User: A phenylalanine sits among the oily side chains of a helix in Treponema 1-acyl-sn-glycerol-3-phosphate acyltransferase, and a 77-residue minibinder is designed to cover it.

The target, possibly one domain of the enzyme, is: MNKKRGISILFKAISSNFFKIVVYYPKMVYMAFHQSKYTEDEMYAYCLKMITFAIEESRLKVVPYGLENIPEKDGFYICSNHQEKFDPLAIWYTFPRKVGVILDDSVTHRPFIREVCRLIKSQRLLKRNTHSVVKAYSEITKDLKAGLNYMVFPEGGYEKQDGKLGEFMAGSFKSPQRAHCPILPVAIVDSFKIFDKGFKTTNPIQVHYLKPIAPEEYDGMSTTEIAELVKNRIQEHLNIYQK

The starting binder is: SLLEMLAKVLFELWRAAQAVSGEDAEEEFRRAYRKIRKKALKRVKDPIDRRFVKYVLGPFYNFLIALIRAQQRLERQ

Folding the sequences together gives this model.
Amino acid sequence: MNKKRGISILFKAISSNFFKIVVYYPKMVYMAFHQSKYTEDEMYAYCLKMITFAIEESRLKVVPYGLENIPEKDGFYICSNHQEKFDPLAIWYTFPRKVGVILDDSVTHRPFIREVCRLIKSQRLLKRNTHSVVKAYSEITKDLKAGLNYMVFPEGGYEKQDGKLGEFMAGSFKSPQRAHCPILPVAIVDSFKIFDKGFKTTNPIQVHYLKPIAPEEYDGMSTTEIAELVKNRIQEHLNIYQK
Amino acid sequence: SLLEMLAKVLFELWRAAQAVSGEDAEEEFRRAYRKIRKKALKRVKDPIDRRFVKYVLGPFYNFLIALIRAQQRLERQ
């Protein structure tokens, strides 16, 4: 027997979000299909609008620290630990200028991510394809030299989601080494907890912008040594701020 | 405009998803979706715009199916 009580509790609870998504997402897709009608700045701003909507409607509190550490001159390489799929959004939300991203191609077909990849400067990695990896990092090198910023997650993913820092892929550091540009370490705190039972949205996800590493500091180091330097800086911050 | 037409189509899908219930709710919604999608695409001639419409409808369909399944679990007590 069907219950004829009208609107279900579940449908009612999400109706406000649905109506807003109906307004915002189709426009984002339209822009992705008609990129020639929009400037890079317009497309970037709309992505930030969608990211802001997603964060605010989920009631997540995202708090930046160390914004004074961000270099004044663009053309630097942001390196962050990776705890959750949310982490690029947290950086876009808190970072005051434009920043591109490198993404595993396996996720670039998903709704929203595929639009972001069309509207924001991005490089797609086919991890099993050495040519694709080399090409992506070569393009990032050229972009860094041209004064563009990039964020990368040298752990290669967020598989365990336990908040612990994994090993950094040394190959991720070829691009800043070749571009001879600053490396800006970022420590993301508590994003792995977002989907935990009992998570309270008043608990902030923290984005810490650490002291940049100038090229003079890593000159002469191998990519393995650079990776360990950056990892150690991030680990020190996690030891202080993550419970 | 195309975006206005899509908003109306998406609200029609929302209403169809709310209207289904019971053991056959998912299949009833799939049938409604096919009809609504077919009608919407008949109104769009340009190939790029047709792809755009499909790109928008797919994620919303998947979301509404997931919502129907979640509601069915709650109704089973």
């Amino acid at each position: 027997m069907n219950k004829k009580r009208g609107i279900s509790i579940l449908f009612k609870a999400i109706s406000s979000n649905f109506f807003k998504i109906v307004v915002y997402y189709p426009k984002m897709v339209y822009m992705a299909f008609h990129q020639s009608k929009y400037t890079e700045d317009e497309m970037y701003a709309y992505c930030l609008k969608m990211i802001t909507f997603a964060i605010e409607e989920s009631r997540l509190k995202v708090v930046p620290y160390g914004l004074e550490n961000i270099p004044e001159k663009d053309g630097f390489y942001i390196c962050s630990n990776h705890q959750e799929k949310f982490d690029p959004l947290a950086i876009w939300y808190t970072f005051p200028r434009k920043v591109g991203v490198i993404l595993d191609d396996s996720v670039t077909h998903r709704p929203f991510i595929r639009e972001v990849c069309r509207l924001i400067k991005s490089q797609r990695l086919l991890k099993r394809n050495t040519h694709s990896v080399v090409k992506a990092y070569s393009e990032i090198t050229k972009d860094l030299k041209a004064g563009l910023n990039y964020m990368v997650f040298p752990e290669g993913g967020y598989e365990k989601q336990d908040g612990k820092l994994g090993e950094f892929m040394a190959g991720s550091f070829k691009s800043p080494q070749r571009a001879h540009c600053p490396i800006l370490p970022v420590a993301i705190v508590d994003s792995f907890k977002i989907f935990d039972k009992g998570f309270k949205t008043t608990n902030p996800i923290q984005v810490h912008y650490l002291k940049p590493i100038a090229p003079e500091e890593y000159d002469g180091m191998s990519t393995t040594e650079i990776a360990e330097l950056v990892k150690n800086r991030i680990q020190e911050h996690l030891n202080i701020y993550q419970k | 405009s195309l975006l206005e037409m899509l908003a109306k189509v998406l609200f029609e899908l929302w209403r169809a998803a709310q209207a289904v219930s019971g053991e056959d709710a998912e299949e009833e919604f799939r049938r409604a979706y096919r009809k609504i999608r077919k009608k919407a695409l008949k109104r769009v001639k340009d190939p790029i715009d047709r792809r755009f419409v499909k790109y928008v409808l797919g994620p919303f369909y998947n979301f509404l199916i997931a919502l129907i399944r979640a509601q069915q679990r709650l109704e089973r007590q």

Model: That is target F18, which binder helices 1 and 3 both touch. All structures and effects here come from a prediction model, and real binding may differ.

User: The first round edits binder A to Y at position 70 and E to D at position 75. A70 grazes target L10, and E75 has no steady contact. Does the pair improve recognition of the target?

Model: Yes, predicted recognition improves, and this becomes the current lead. Y70 packs against target I7 and F11, while D75 stays clear. Binder F60 gains target P26 and binder F63 gains target F11 and S15, though binder W14 loses target I14. The ring's longer reach probably helps, but neither edit is tested alone.

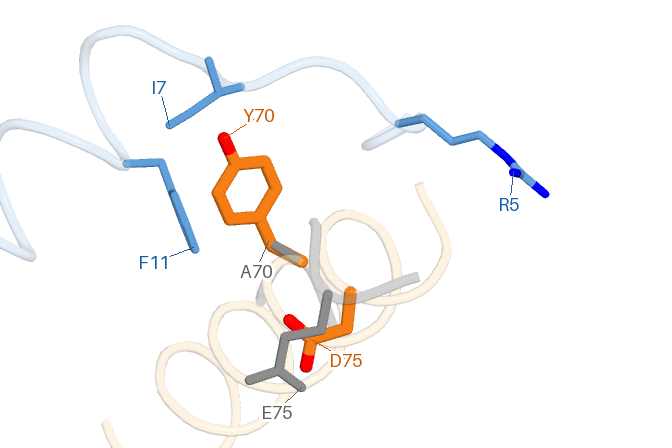
A to Y at position 70 and E to D at position 75, with target R5, I7 and F11; old side chains are gray, new ones orange and target residues blue. Only one of the repeated predictions is pictured each time, with dashes for its possible hydrogen bonds; the text follows the consensus of the predictions, so the two can differ.

User: Next come Y to A at position 70, which touches target I7 and F11, and Q to N at position 72, which has no steady contact. Do they reduce binding?

Model: Yes, they are predicted to reduce it, so the current lead stays. A70 only brushes target L10, N72 makes no lasting contact, and binder F63 loses target F11 and S15. Helix 1 gains some contacts, but apparently too little to replace the tyrosine, although N72 could also contribute.

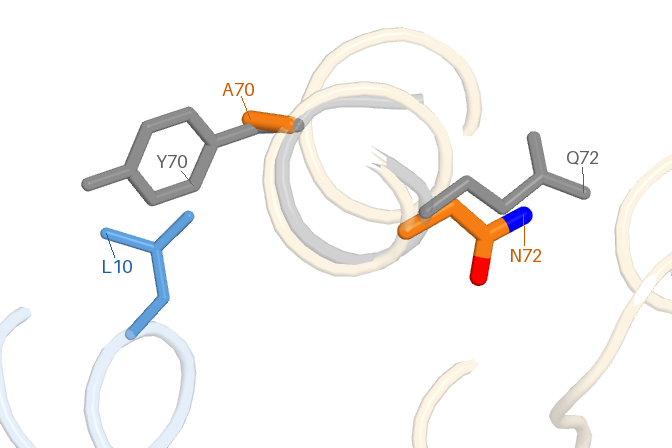
Y to A at position 70 and Q to N at position 72, with target L10.

User: Binder A66 rests on target F11, and binder R73 has no steady partner. With A to L at position 66 and R to Y at position 73, does the binder hold on any differently?

Model: Not really; the modelled hold is about the same, and neither edit is kept. Neither new side chain settles against the target, and binder L67 loses target F11. Extra hydrophobic bulk seems to offer little unless it meets the surface.

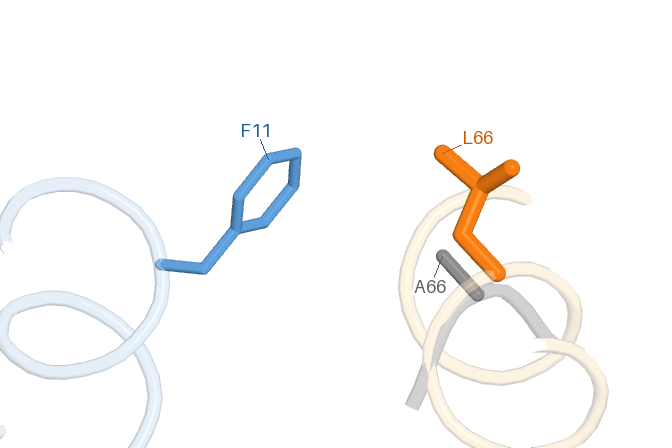
A to L at position 66, with target F11.

User: Binder W14 lies against target F18. What's W to F at position 14 likely to do to binding?

Model: Likely diminish it, so the tryptophan stays. The new phenylalanine still meets target F18. The smaller ring may cover it less fully, but the contacts alone don't explain the drop.

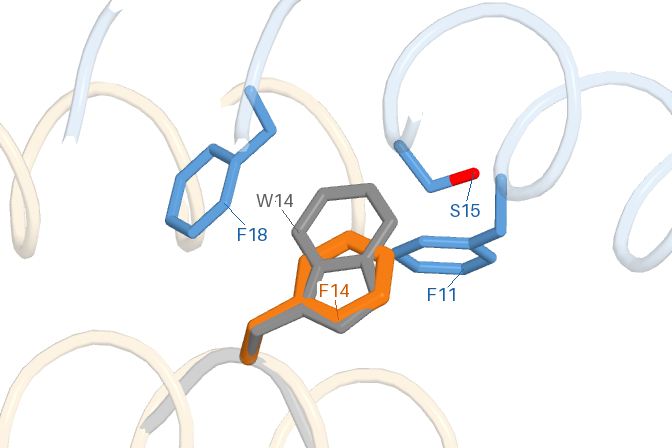
W to F at position 14, with target F11, S15 and F18.

User: Binder F60 touches target F18, I21, V22, Y25 and P26. For V in place of F at position 60, which way does binding move?

Model: Sharply downward in the prediction, and the edit is dropped. V60 reaches only target F18. The phenyl ring spans a hydrophobic hollow across successive helical turns, which a short, branched valine probably leaves mostly empty.

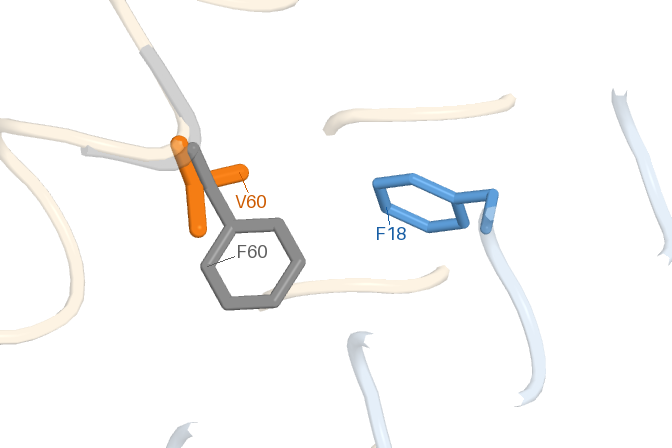
F to V at position 60, with target F18.

User: Now take W to V at position 14 and F to W at position 63. Binder W14 touches target F18, and binder F63 touches target F11, I14, S15 and F18. Does recognition improve?

Model: No, predicted recognition is far worse, and both are discarded. V14 still touches target F18, but W63 keeps only target I14 and F18. Binder F60 also loses target P26, and binder Y70 loses target F11. Shrinking one side chain while enlarging another may upset their shared fit, though the effects can't be separated.

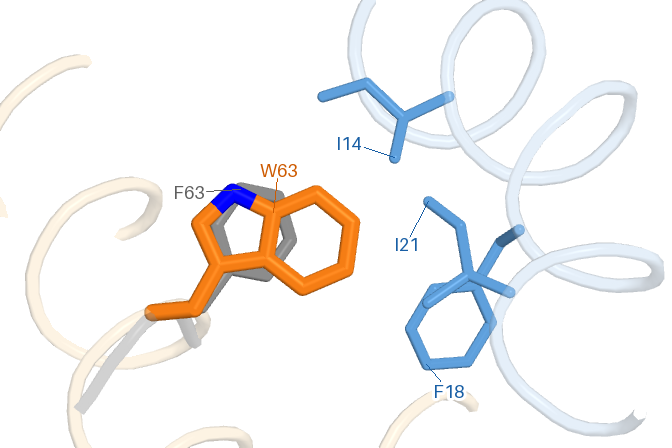
F to W at position 63, with target I14, F18 and I21.

User: Does F to W at position 60, the ring lying between target F18 and P26, reduce binding?

Model: Yes, predicted binding falls steeply, and the phenylalanine stays. The model cannot place this binder reliably, so its contacts are unknown. Taken with valine, this suggests a hollow of limited size, too tight for tryptophan's double ring.

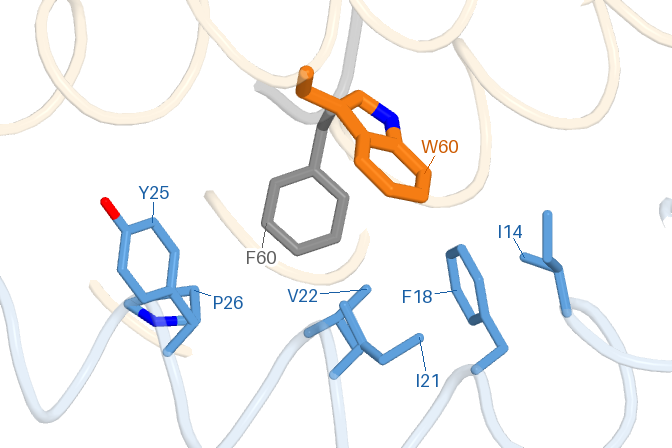
F to W at position 60, with target I14, F18, I21, V22, Y25 and P26.

User: Suppose we swap in Y to F at position 70 and R to Y at position 73. Y70 touches target I7 and F11, while R73 is free of the target. Does the hold change?

Model: Yes, the binder is expected to lose much of its hold, so neither is kept. Neither F70 nor Y73 makes steady contact. The edit at 73 appeared earlier in a neutral pair, which casts suspicion on position 70 without isolating it. An oily ring alone may be insufficient there, though no hydrogen bond explains the hydroxyl's value.

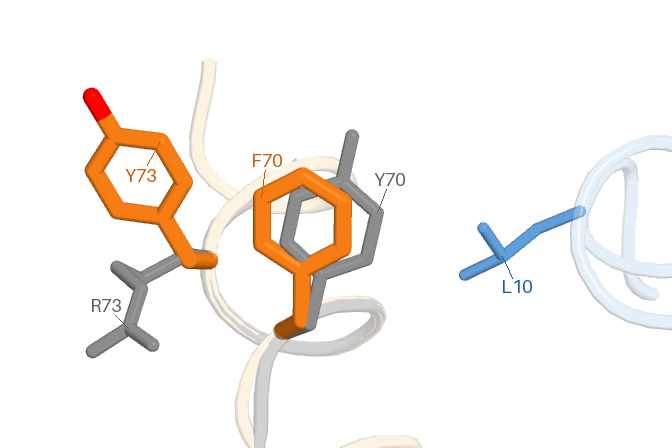
Y to F at position 70 and R to Y at position 73, with target L10.

User: Binder V56 touches target P26 and V29, beside binder F60 in its hollow. What are V to H at position 56 and F to R at position 60 likely to do?

Model: Likely diminish binding greatly, and the current lead stands. No dependable bound arrangement emerges. Burying polar or charged groups against hydrocarbon costs them their water, a plausible cause. Since other edits at 60 do badly alone, this says little about histidine at 56.

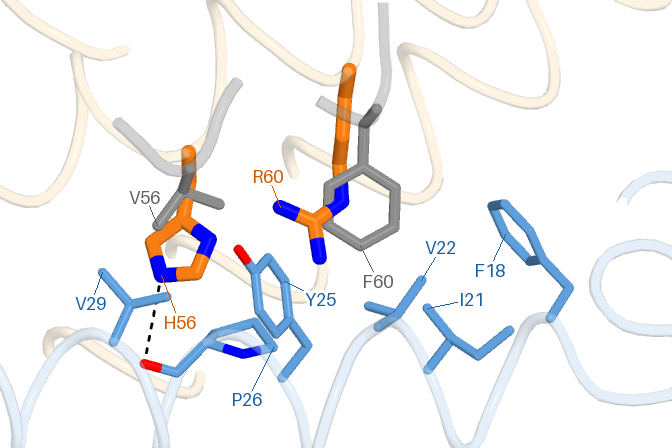
V to H at position 56 and F to R at position 60, with target F18, I21, V22, Y25, P26 and V29.

User: Binder Y55 packs against target F33 and R114, with a backbone hydrogen bond to R114. For Y to F at position 55, what is the direction of any change?

Model: Steeply downward, by prediction, so the tyrosine remains. F55 preserves both contacts and the backbone bond, while distant binder Y70 loses target I7. Only a hydroxyl has been removed, so it seems to matter, but these contacts don't show why.

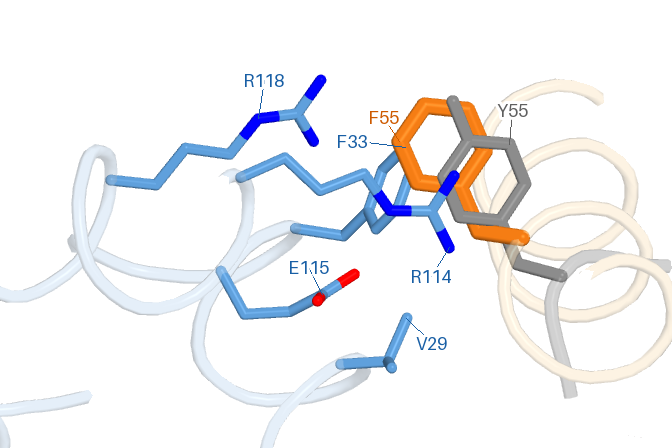
Y to F at position 55, with target V29, F33, R114, E115 and R118.

User: Binder P59 touches target Y25 and P111. Does P to I at position 59 improve recognition?

Model: Yes, modelled recognition improves, making this the current lead. I59 keeps the same partners. Binder L2 gains target Y30, and binder I48 gains target F33 and H34. In exchange, binder R51 loses target F33, binder F60 loses target P26, and binder Y55 loses its backbone bond to target R114. Isoleucine stays hydrophobic while restoring the backbone NH that proline lacks, which may let helix 3 settle more favorably.

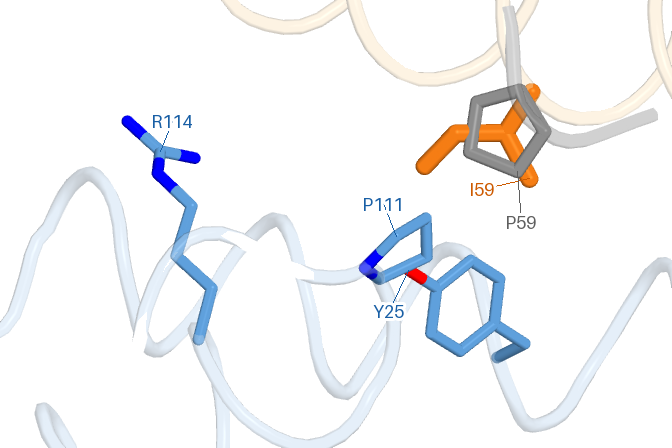
P to I at position 59, with target Y25, P111 and R114.

User: Binder Q18 has no steady contact in the current lead. Does Q to E at position 18 reduce binding?

Model: No, predicted binding holds, without a gain to justify keeping the edit. E18 now touches target F11, but a carboxylate probably has little to offer an uncharged ring.

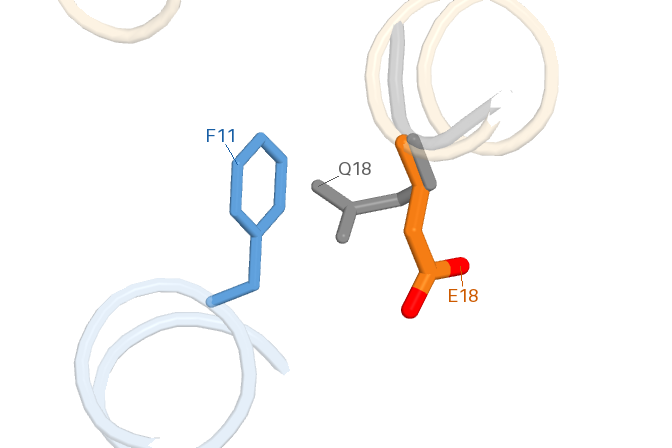
Q to E at position 18, with target F11.

User: If we combine Q to E at position 18 with A to G at position 19, where neither old residue steadily touches the target, does the binder hold differently?

Model: Not really; the prediction is much as before, and the current lead stays. E18 meets target I7 and F11, G19 skims target R5, and binder W14 gains target F19. These may be peripheral contacts that add little.

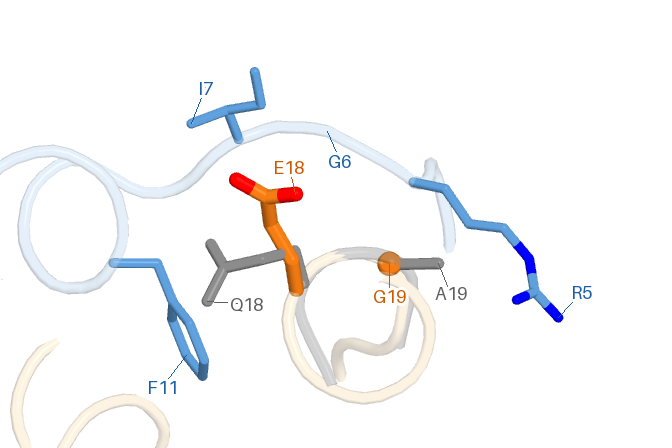
Q to E at position 18 and A to G at position 19, with target R5, G6, I7 and F11.

User: Binder I48 touches target F33 and H34, and binder Y61 has no steady partner. What are I to T at position 48 and Y to R at position 61 likely to do?

Model: Likely nothing much, and neither is carried forward. T48 keeps target H34 but loses F33, while R61 stays off the target. This edge of the interface seems to tolerate a smaller, more polar residue.

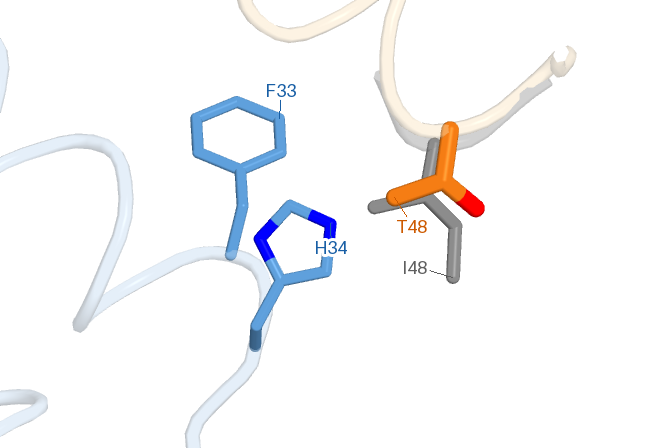
I to T at position 48, with target F33 and H34.

User: Binder L67 lies on target F11. Which way does L to Y at position 67 move binding?

Model: The model shows no clear shift, so leucine stays. Y67 still touches target F11, binder Y70 gains target S8 and F11, and binder I48 loses target F33. Either side chain seems able to cover that ring.

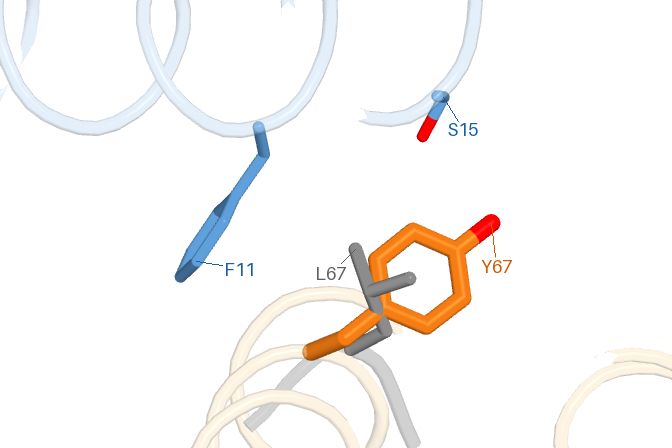
L to Y at position 67, with target F11 and S15.

User: In the current lead, binder Y55 touches target V29, F33 and R114 and hydrogen bonds to target E115. Does Y to F at position 55 improve recognition in this setting?

Model: No, predicted recognition worsens, and the edit is set aside. F55 retains the packing but loses the bond to E115. Phenylalanine has no hydroxyl to offer that carboxylate, a likely reason here. The earlier drop came without that bond in evidence, so it may be only part of the hydroxyl's role.

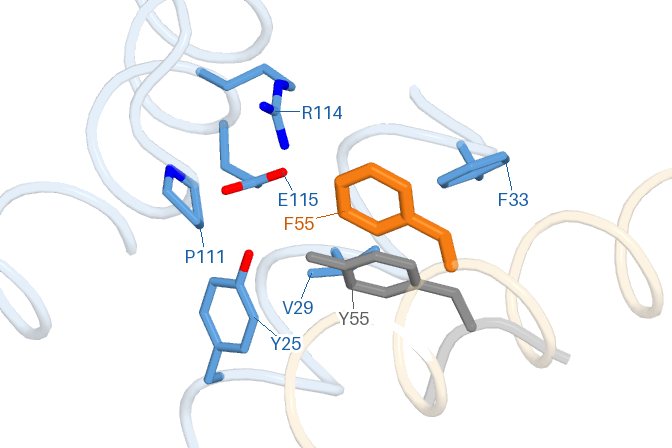
Y to F at position 55, with target Y25, V29, F33, P111, R114 and E115.

User: Which design comes out best, and what does this target want?

Model: The best carries P to I at position 59, A to Y at position 70 and E to D at position 75. It is predicted to bind far better than the start, with a confidently modelled interface.

Its sequence is: SLLEMLAKVLFELWRAAQAVSGEDAEEEFRRAYRKIRKKALKRVKDPIDRRFVKYVLGIFYNFLIALIRYQQRLDRQ

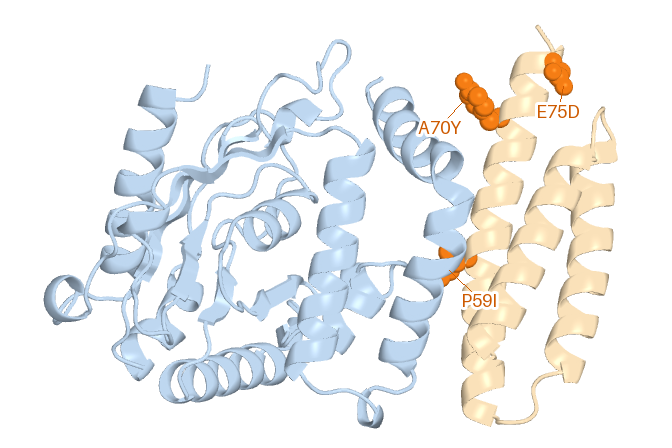
The final complex, with the target pale blue, the binder pale orange and side chains that differ from the start as orange spheres.

The predictions favor closely fitted hydrophobic packing along the target's helical face. Binder position 60 wants phenylalanine against target F18, I21, V22 and Y25. Position 55 wants tyrosine, with its ring on target V29, F33 and R114 and its hydroxyl available to E115. Isoleucine beats proline at 59, and tryptophan beats phenylalanine at 14. Tyrosine looks best at 70, though it is tested only in paired edits and lacks steady contact in the final model.

Binder L3, L10, F11, F52, V56 and F63 supply further packing but are never edited alone. Positions 18, 48 and 67 appear more forgiving, yet extra contacts at the edges bring no predicted gain. The edits to avoid are those that shrink, enlarge or charge position 60, shrink position 14, or strip the hydroxyl from position 55 and probably 70.